Side-chain substitutions in a minibinder against a bacterial exonuclease domain

The target is a bacterial exonuclease domain-containing protein: MIATIDFETTGFKAGKDEVLQVSIIDEEFNTLLNAYCRPNNKDSWEDAQRIHGITPQKVKACCPFSCYVQAVTEILNKADNVIAYNADFENGFLKAYGIYIDPGKWIDPMVIFARIYGEYDSYHDSYKWQKLSKCADYYGYKFKAHDSLEDAKATLYCYKKMEEGREKEC

The starting design is a 64-residue, three-helix minibinder: MDPLAERVVDDFIAENFLEAADLSGTDLYDFVADYVREYRRRVGGTPEIYRAAYREILLLWNKL

Computed backbone of the complex, before any changes:
């Protein structure tokens, strides 16, 4: 089984910022988990809210992410691979909640797509990373960005398209 | 990461979150490159510190 995971968060800093939405899907686009979460240590997150639209009121009555740690651990441990767009971000938050995923399981379509899209960054001597929205546009996938379930579906769709292209080259 | 590089990243976030959220591709990369170059001109530090801050900012911005 291949899982795809995405978070919406109060901000960028794993260990300081907290999960507001968690979504996990399987390789057939079935939803395994999609939950809103109340942060324990934050009352507001105005900048992030402007991006993803999740308000304090929306999550006020929700369980904290800690309620889902066991379920997330079980799903991701059963998976042979775990997909996330910019996987270091998700892995950082997972580690902050005590969830360890075998590093060999991670697949990061952002890294794969950077080389496919092919814009070089001489400052880093590497290919430029592209946002998920750019990747989705490249493969003709329309979605509402900044919802973790929709982002997970877009990520998986793009990865399957990348895999289709690689198979044709063989 | 060097504490100065962390401060550069934190300052970038505080100053540019929403404005840079709309940037992508080369425009984003150029914006961040100009920011860290000006920061270094003002504050000093080694090129390695600013390469690390640049990379971290771009990594974070690709979640937006």
């Amino acid at each position: 089984m291949i899982a795809t995971i995405d978070f919406e968060t109060t901000g960028f800093k794993a260990g300081k910022d907290e999960v507001l939405q968690v979504s996990i899907i399987d390789e057939e686009f079935n939803t395994l988990l999609n939950a809103y979460c109340r942060p324990n240590n934050k009352d507001s997150w105005e900048d992030a809210q402007r991006i993803h639209g999740i308000t304090p009121q929306k999550v006020k009555a929700c369980c904290p992410f800690s309620c889902y740690v066991q379920a997330v651990t079980e799903i991701l441990n059963k998976a042979d691979n775990v997909i996330a767009y910019n996987a270091d971000f998700e892995n950082g938050f997972l580690k902050a909640y005590g969830i360890y995923i075998d590093p060999g399981k991670w697949i990061d379509p952002m890294v794969i797509f950077a080389r496919i899209y092919g814009e070089y960054d001489s400052y880093h001597d590497s290919y430029k990373w592209q946002k998920l929205s750019k990747c989705a546009d490249y493969y003709g996938y329309k979605f509402k960005a900044h919802d973790s379930l929709e982002d997970a579906k877009a990520t998986l769709y793009c990865y399957k398209k990348m895999e289709e292209g690689r198979e044709k080259e063989c | 990461m060097d504490p100065l590089a962390e401060r550069v990243v934190d300052d970038f976030i505080a100053e540019n979150f929403l404005e840079a959220a709309d940037l992508s591709g080369t425009d984003l990369y150029d914006f961040v490159a100009d920011y860290v170059r000006e920061y270094r001109r003002r504050v000093g530090g080694t090129p390695e510190i600013y390469r690390a801050a640049y990379r971290e900012i771009l990594l974070l911005w690709n979640k937006l």

The site consists largely of target loops. Phe12 and Ile51 offer nonpolar surface, Asp6, Asp88 and Glu90 offer negative charge, and the stretch from Glu119 to Lys131 mixes aromatic and charged side chains. Nothing here is measured: all structures and effects on binding are computed predictions. Each mutant is made from, and compared with, the best design so far, called the current lead.

The first mutant, R55W, replaces a binder arginine lying against target His124 and Trp129. Predicted affinity falls. Tryptophan touches the same pair, but binder Arg51 and Tyr54 lose contacts, suggesting that the ring disturbs its neighbours.

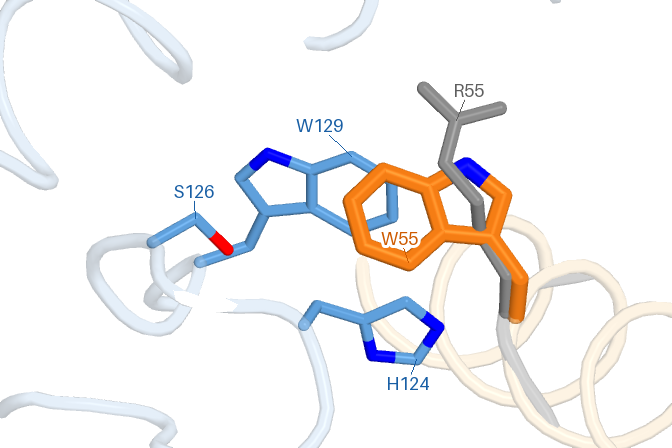
R55W with target His124 and Trp129, showing the old side chain in gray, the new one in orange and target residues in blue. In every panel, a dashed line is a polar contact in that particular model; the description keeps to bonds found in a majority of the models.

G25L changes a loop glycine that grazes target Gln130. It is predicted to impair binding. Leucine reaches Gln130, but nearby hydrogen bonds to target Lys128 and Lys131 disappear, so the loop may need glycine's backbone freedom.

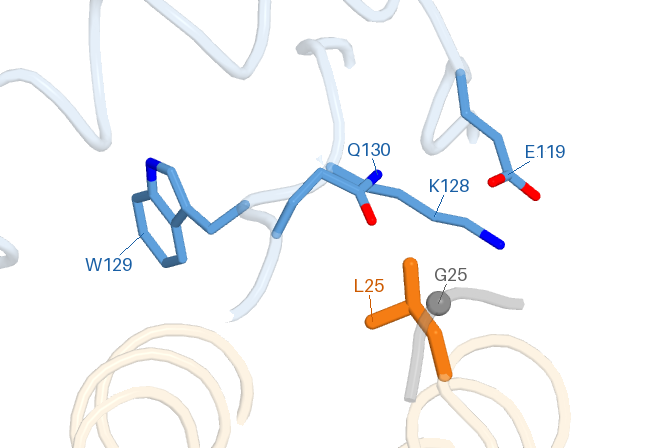
G25L with target Lys128, Trp129 and Gln130.

R51L and L64Q come together. Binder Arg51 contacts target Tyr123 and His124, while the terminal leucine contacts target Phe12, Ile51 and His146. The pair is predicted to be deleterious. The new leucine loses the hydrogen bond to His124, and glutamine retains only Phe12. A polar terminus may suit this nonpolar patch poorly, though either substitution could be responsible.

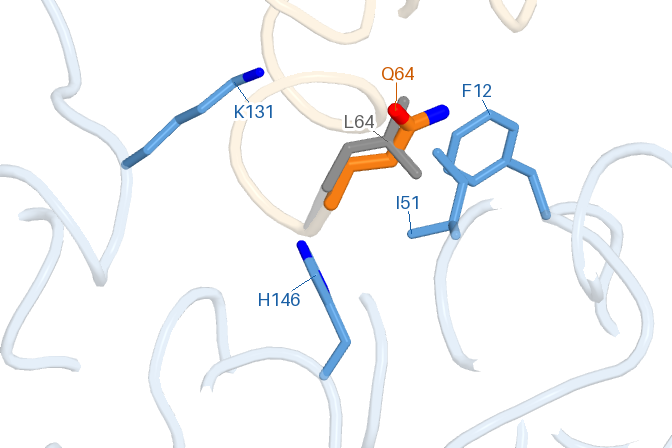
L64Q with target Phe12, Ile51 and His146.

Next, L59V changes a leucine beside target Asn86 and Trp129, and K63G replaces a lysine forming salt bridges with target Asp6 and Glu90. Predicted affinity drops. Valine preserves the leucine's contacts, whereas glycine loses both bridges, making it the likelier cause.

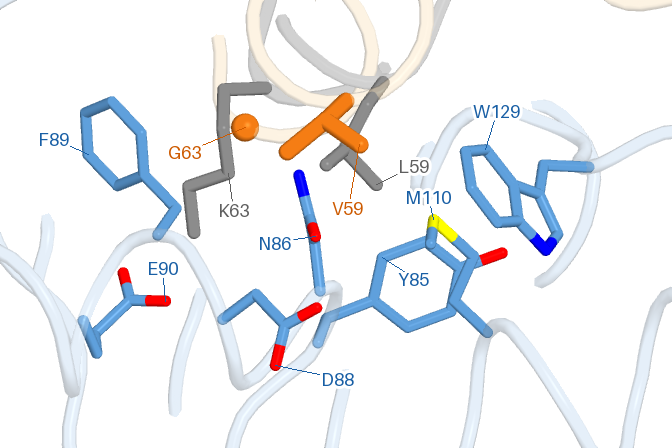
K63G and L59V with target Asn86, Phe89, Glu90 and Trp129.

L18N and W61M alter residues resting on target Arg50 and Phe12, respectively. This mutant is predicted to improve binding and becomes the current lead. Asparagine hydrogen-bonds to target Asp47, and methionine stays on Phe12. A polar side chain may suit the charged surroundings of binder position 18, but the two contributions cannot be separated.

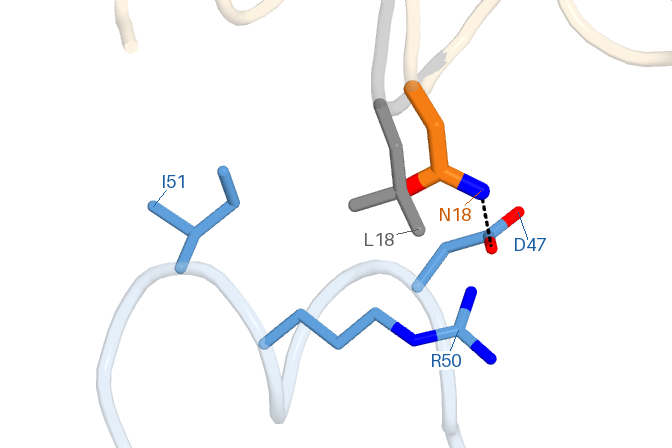
L18N with target Asp47, Arg50 and Ile51.

I13L and F17L change two first-helix residues touching target Phe12, with the binder phenylalanine also reaching target Asp47 and Ile51. Predicted affinity falls sharply. Both leucines still meet Phe12, but binder position 17 loses Ile51. The ring may be needed to span this patch, although I13L could contribute.

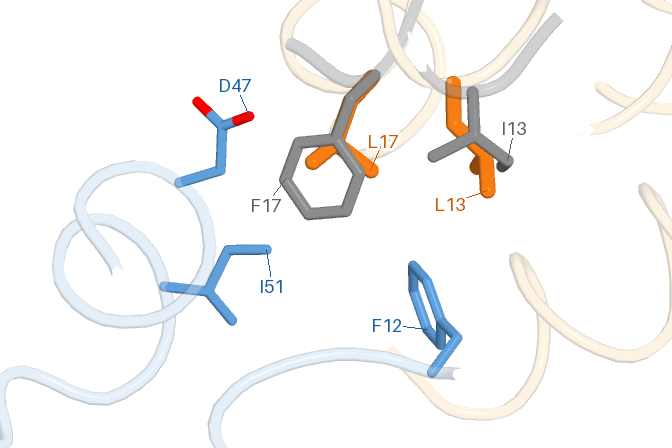
F17L and I13L with target Phe12, Asp47 and Ile51.

Y29M replaces a second-helix tyrosine that lies against target Asp121 and Lys128 and hydrogen-bonds to the backbone of target Trp129. It is predicted to be strongly deleterious. Methionine keeps the packing without the hydrogen bond, and binder Tyr54 and Leu58 lose contacts. The tyrosine probably helps position the target loop.

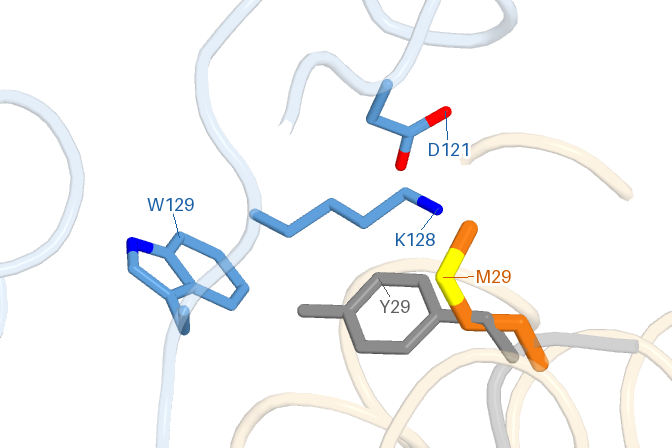
Y29M with target Asp121, Lys128 and Trp129.

M61F revisits the third-helix methionine beside target Phe12. Predicted affinity rises, and the substitution is carried forward. Phenylalanine keeps the same partner, and binder Ser24 now touches target Lys131. A single aromatic ring may fit Phe12 better than a flexible methionine does.

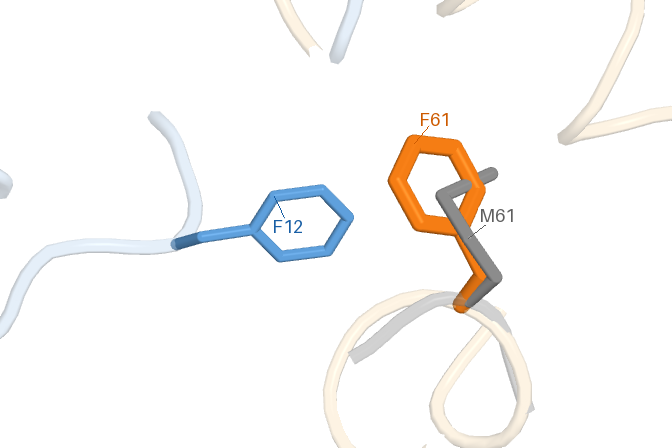
M61F with target Phe12.

K63L changes only the lysine that pairs with target Asp6 and Glu90 and hydrogen-bonds to the backbone of target Tyr85. It is predicted to impair binding. Leucine touches target Phe12, Asn86 and Phe89 but makes none of those polar bonds. Nonpolar contact apparently cannot replace the charged amine.

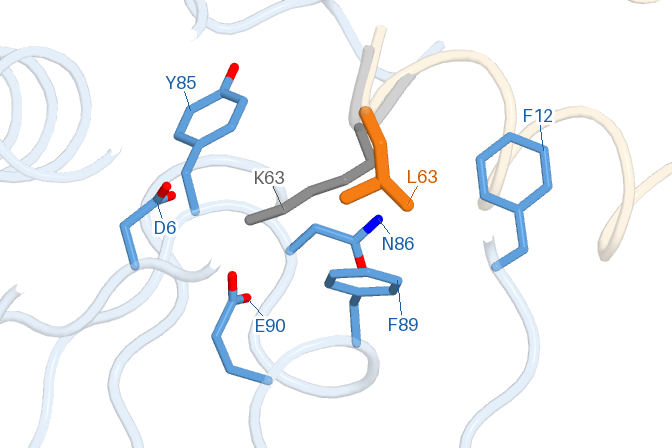
K63L with target Asp6, Phe12, Tyr85 and Glu90.

D10Q replaces the salt-bridge partner of target Lys13, while T26W replaces a threonine hydrogen-bonded to target Glu119 and Lys128. Together they are predicted to be deleterious. Glutamine finds no lasting contact, and tryptophan lies against both of threonine's partners but bonds only to Glu119. Either missing polar interaction could explain the result.

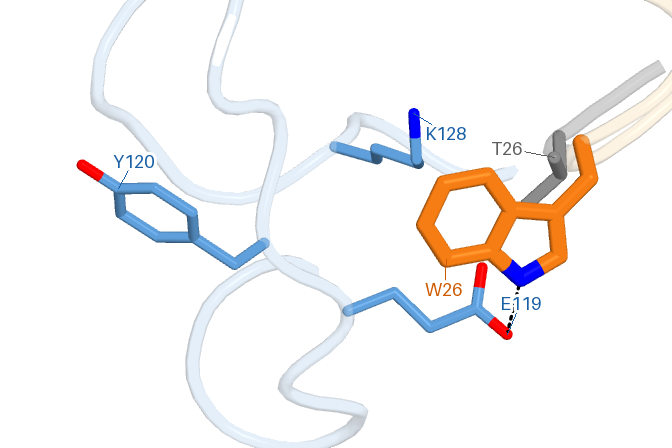
T26W with target Glu119, Tyr120 and Lys128.

L59R and L64I change two leucines, the first against target Asn86 and Trp129, the second against target Phe12 and Ile51. The pair is predicted to be beneficial, and both enter the current lead. Arginine adds a side-chain hydrogen bond to Asn86 and reaches target Asp88. Isoleucine keeps the nonpolar contacts but loses a backbone hydrogen bond to target His146. Positive charge near an acid plausibly helps, though neither substitution is tried alone.

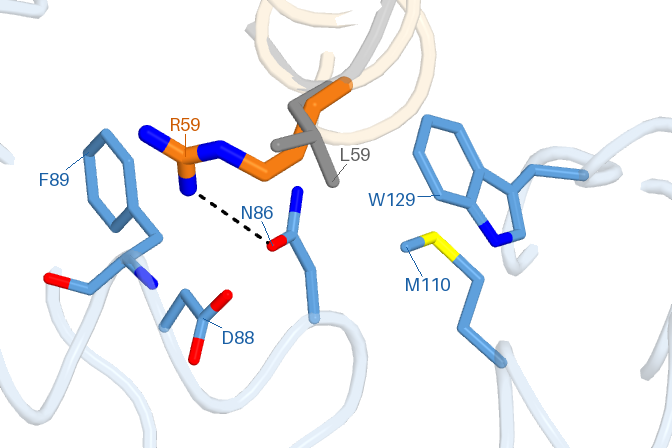
L59R with target Asn86, Asp88 and Trp129.

L60G replaces another leucine touching target Phe12. Predicted affinity falls steeply. Glycine scarcely reaches the ring, and it also tends to destabilize helices. These costs seem to outweigh a new salt bridge between binder Arg59 and target Asp88.

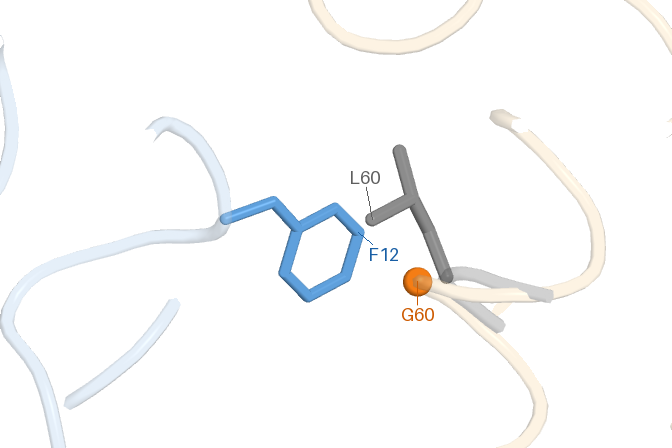
L60G with target Phe12.

Y29D changes the tyrosine beside target Asp121, Lys128 and Trp129, and I64V the isoleucine on target Phe12 and Ile51. The combination is predicted to impair binding severely. Valine keeps both partners. Aspartate forms a salt bridge with Lys128 but gives up the ring's packing and the bond to Trp129. Given Y29M, losing tyrosine is probably the main cost.

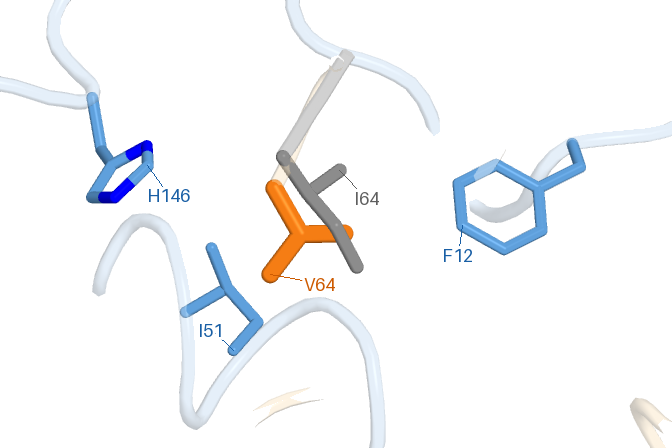
I64V with target Phe12, Ile51 and His146.

S24E and L60Y alter residues touching target Lys131 and Phe12, respectively. Predicted affinity declines. Glutamate stays against Lys131, and tyrosine spreads over target Gly11, Phe12 and Phe89. Binder Phe17 and Phe61 both lose Phe12, which suggests crowding around that ring.

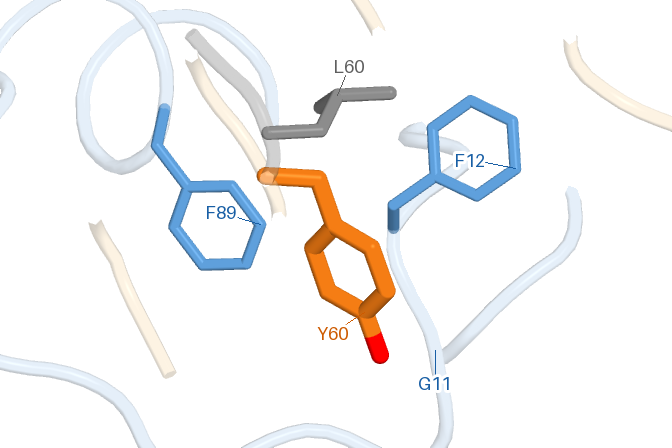
L60Y with target Gly11, Phe12 and Phe89.

R51W replaces an arginine that only brushes target Tyr123 and His124, and R59I one that contacts target Asn86, Asp88 and Trp129. This mutant is predicted to be strongly deleterious. Tryptophan gains packing, but isoleucine loses Asp88 and the side-chain bond to Asn86. This supports a role for binder Arg59 without isolating it.

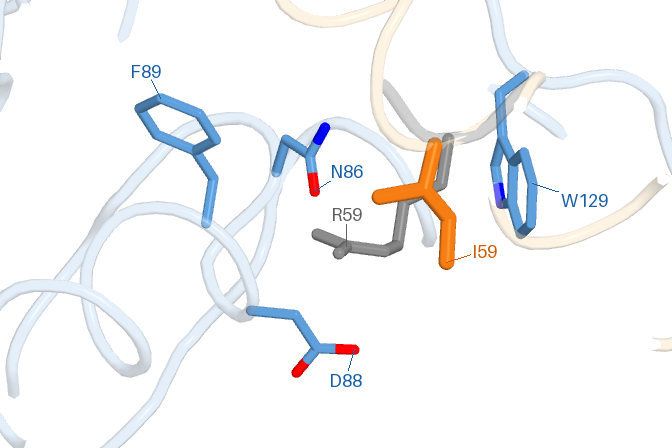
R59I with target Asn86, Asp88 and Trp129.

L23E and S24E change adjacent loop residues that meet target Lys131, the leucine through its backbone. They are predicted to impair binding. Binder Glu23 gains a salt bridge to Lys131, but binder positions 21 and 23 lose their backbone bonds to it and position 24 disengages. The original loop geometry may matter more than added charge.

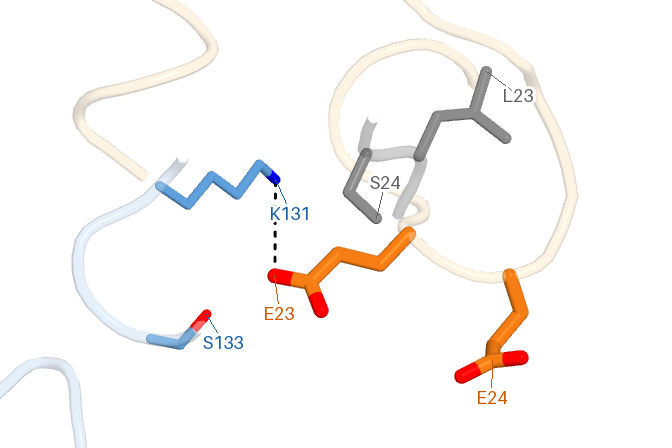
L23E and S24E with target Lys131 and Ser133.

L60Y now appears alone, replacing the leucine on target Phe12. Predicted affinity falls sharply. Tyrosine touches Phe12 while binder Phe17 and Phe61 again lose it, strengthening the case for crowding. The contacts do not clearly explain why the loss is milder with S24E present.

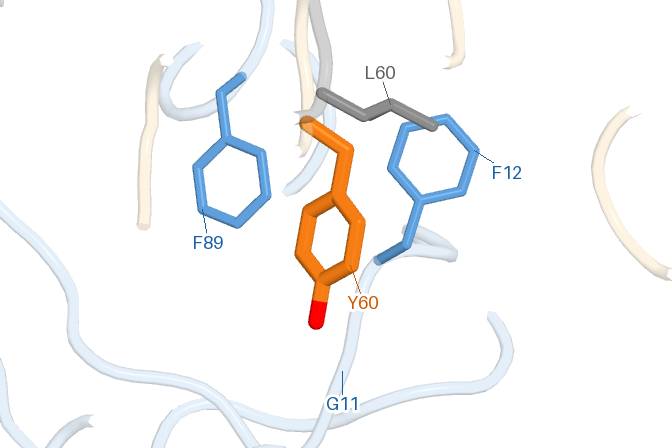
L60Y with target Gly11, Phe12 and Phe89.

The best design carries L18N, L59R, W61F and L64I. Its interface is modelled with confidence, and it is predicted to bind far better than the start: MDPLAERVVDDFIAENFNEAADLSGTDLYDFVADYVREYRRRVGGTPEIYRAAYREILRLFNKI

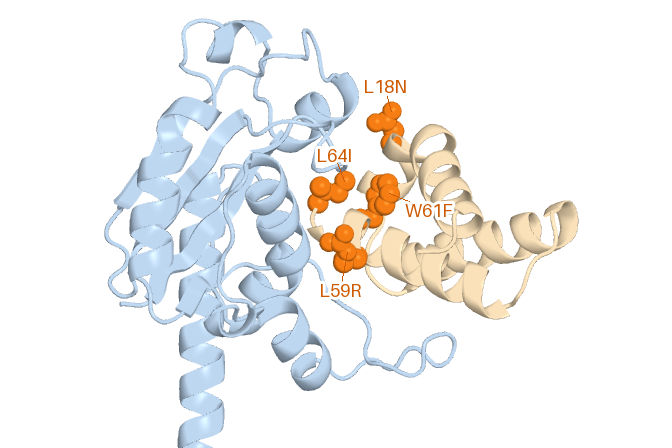
The final complex, with the target pale blue, the binder pale orange and side chains that differ from the start as orange spheres.

The predictions favor a closely fitted nonpolar cluster around target Phe12 and Ile51, supplied by binder Ile13, Phe17, Leu60, Phe61 and Ile64. Size appears important at position 60, where leucine outperforms both glycine and tyrosine. They also favor long, positive side chains facing the target's acids: binder Lys63 toward Asp6 and Glu90, and probably binder Arg59 toward Asp88 and the neighbouring Asn86.

Along the target loop bearing Trp129, the predictions favor binder Tyr29, with both its ring and its hydroxyl, and a binder loop that keeps Gly25 and presents its backbone to target Lys131. They disfavor tryptophan at binder position 55, removing the charge at 63, and, more generally, gaining one contact at the expense of several that neighbouring residues already make.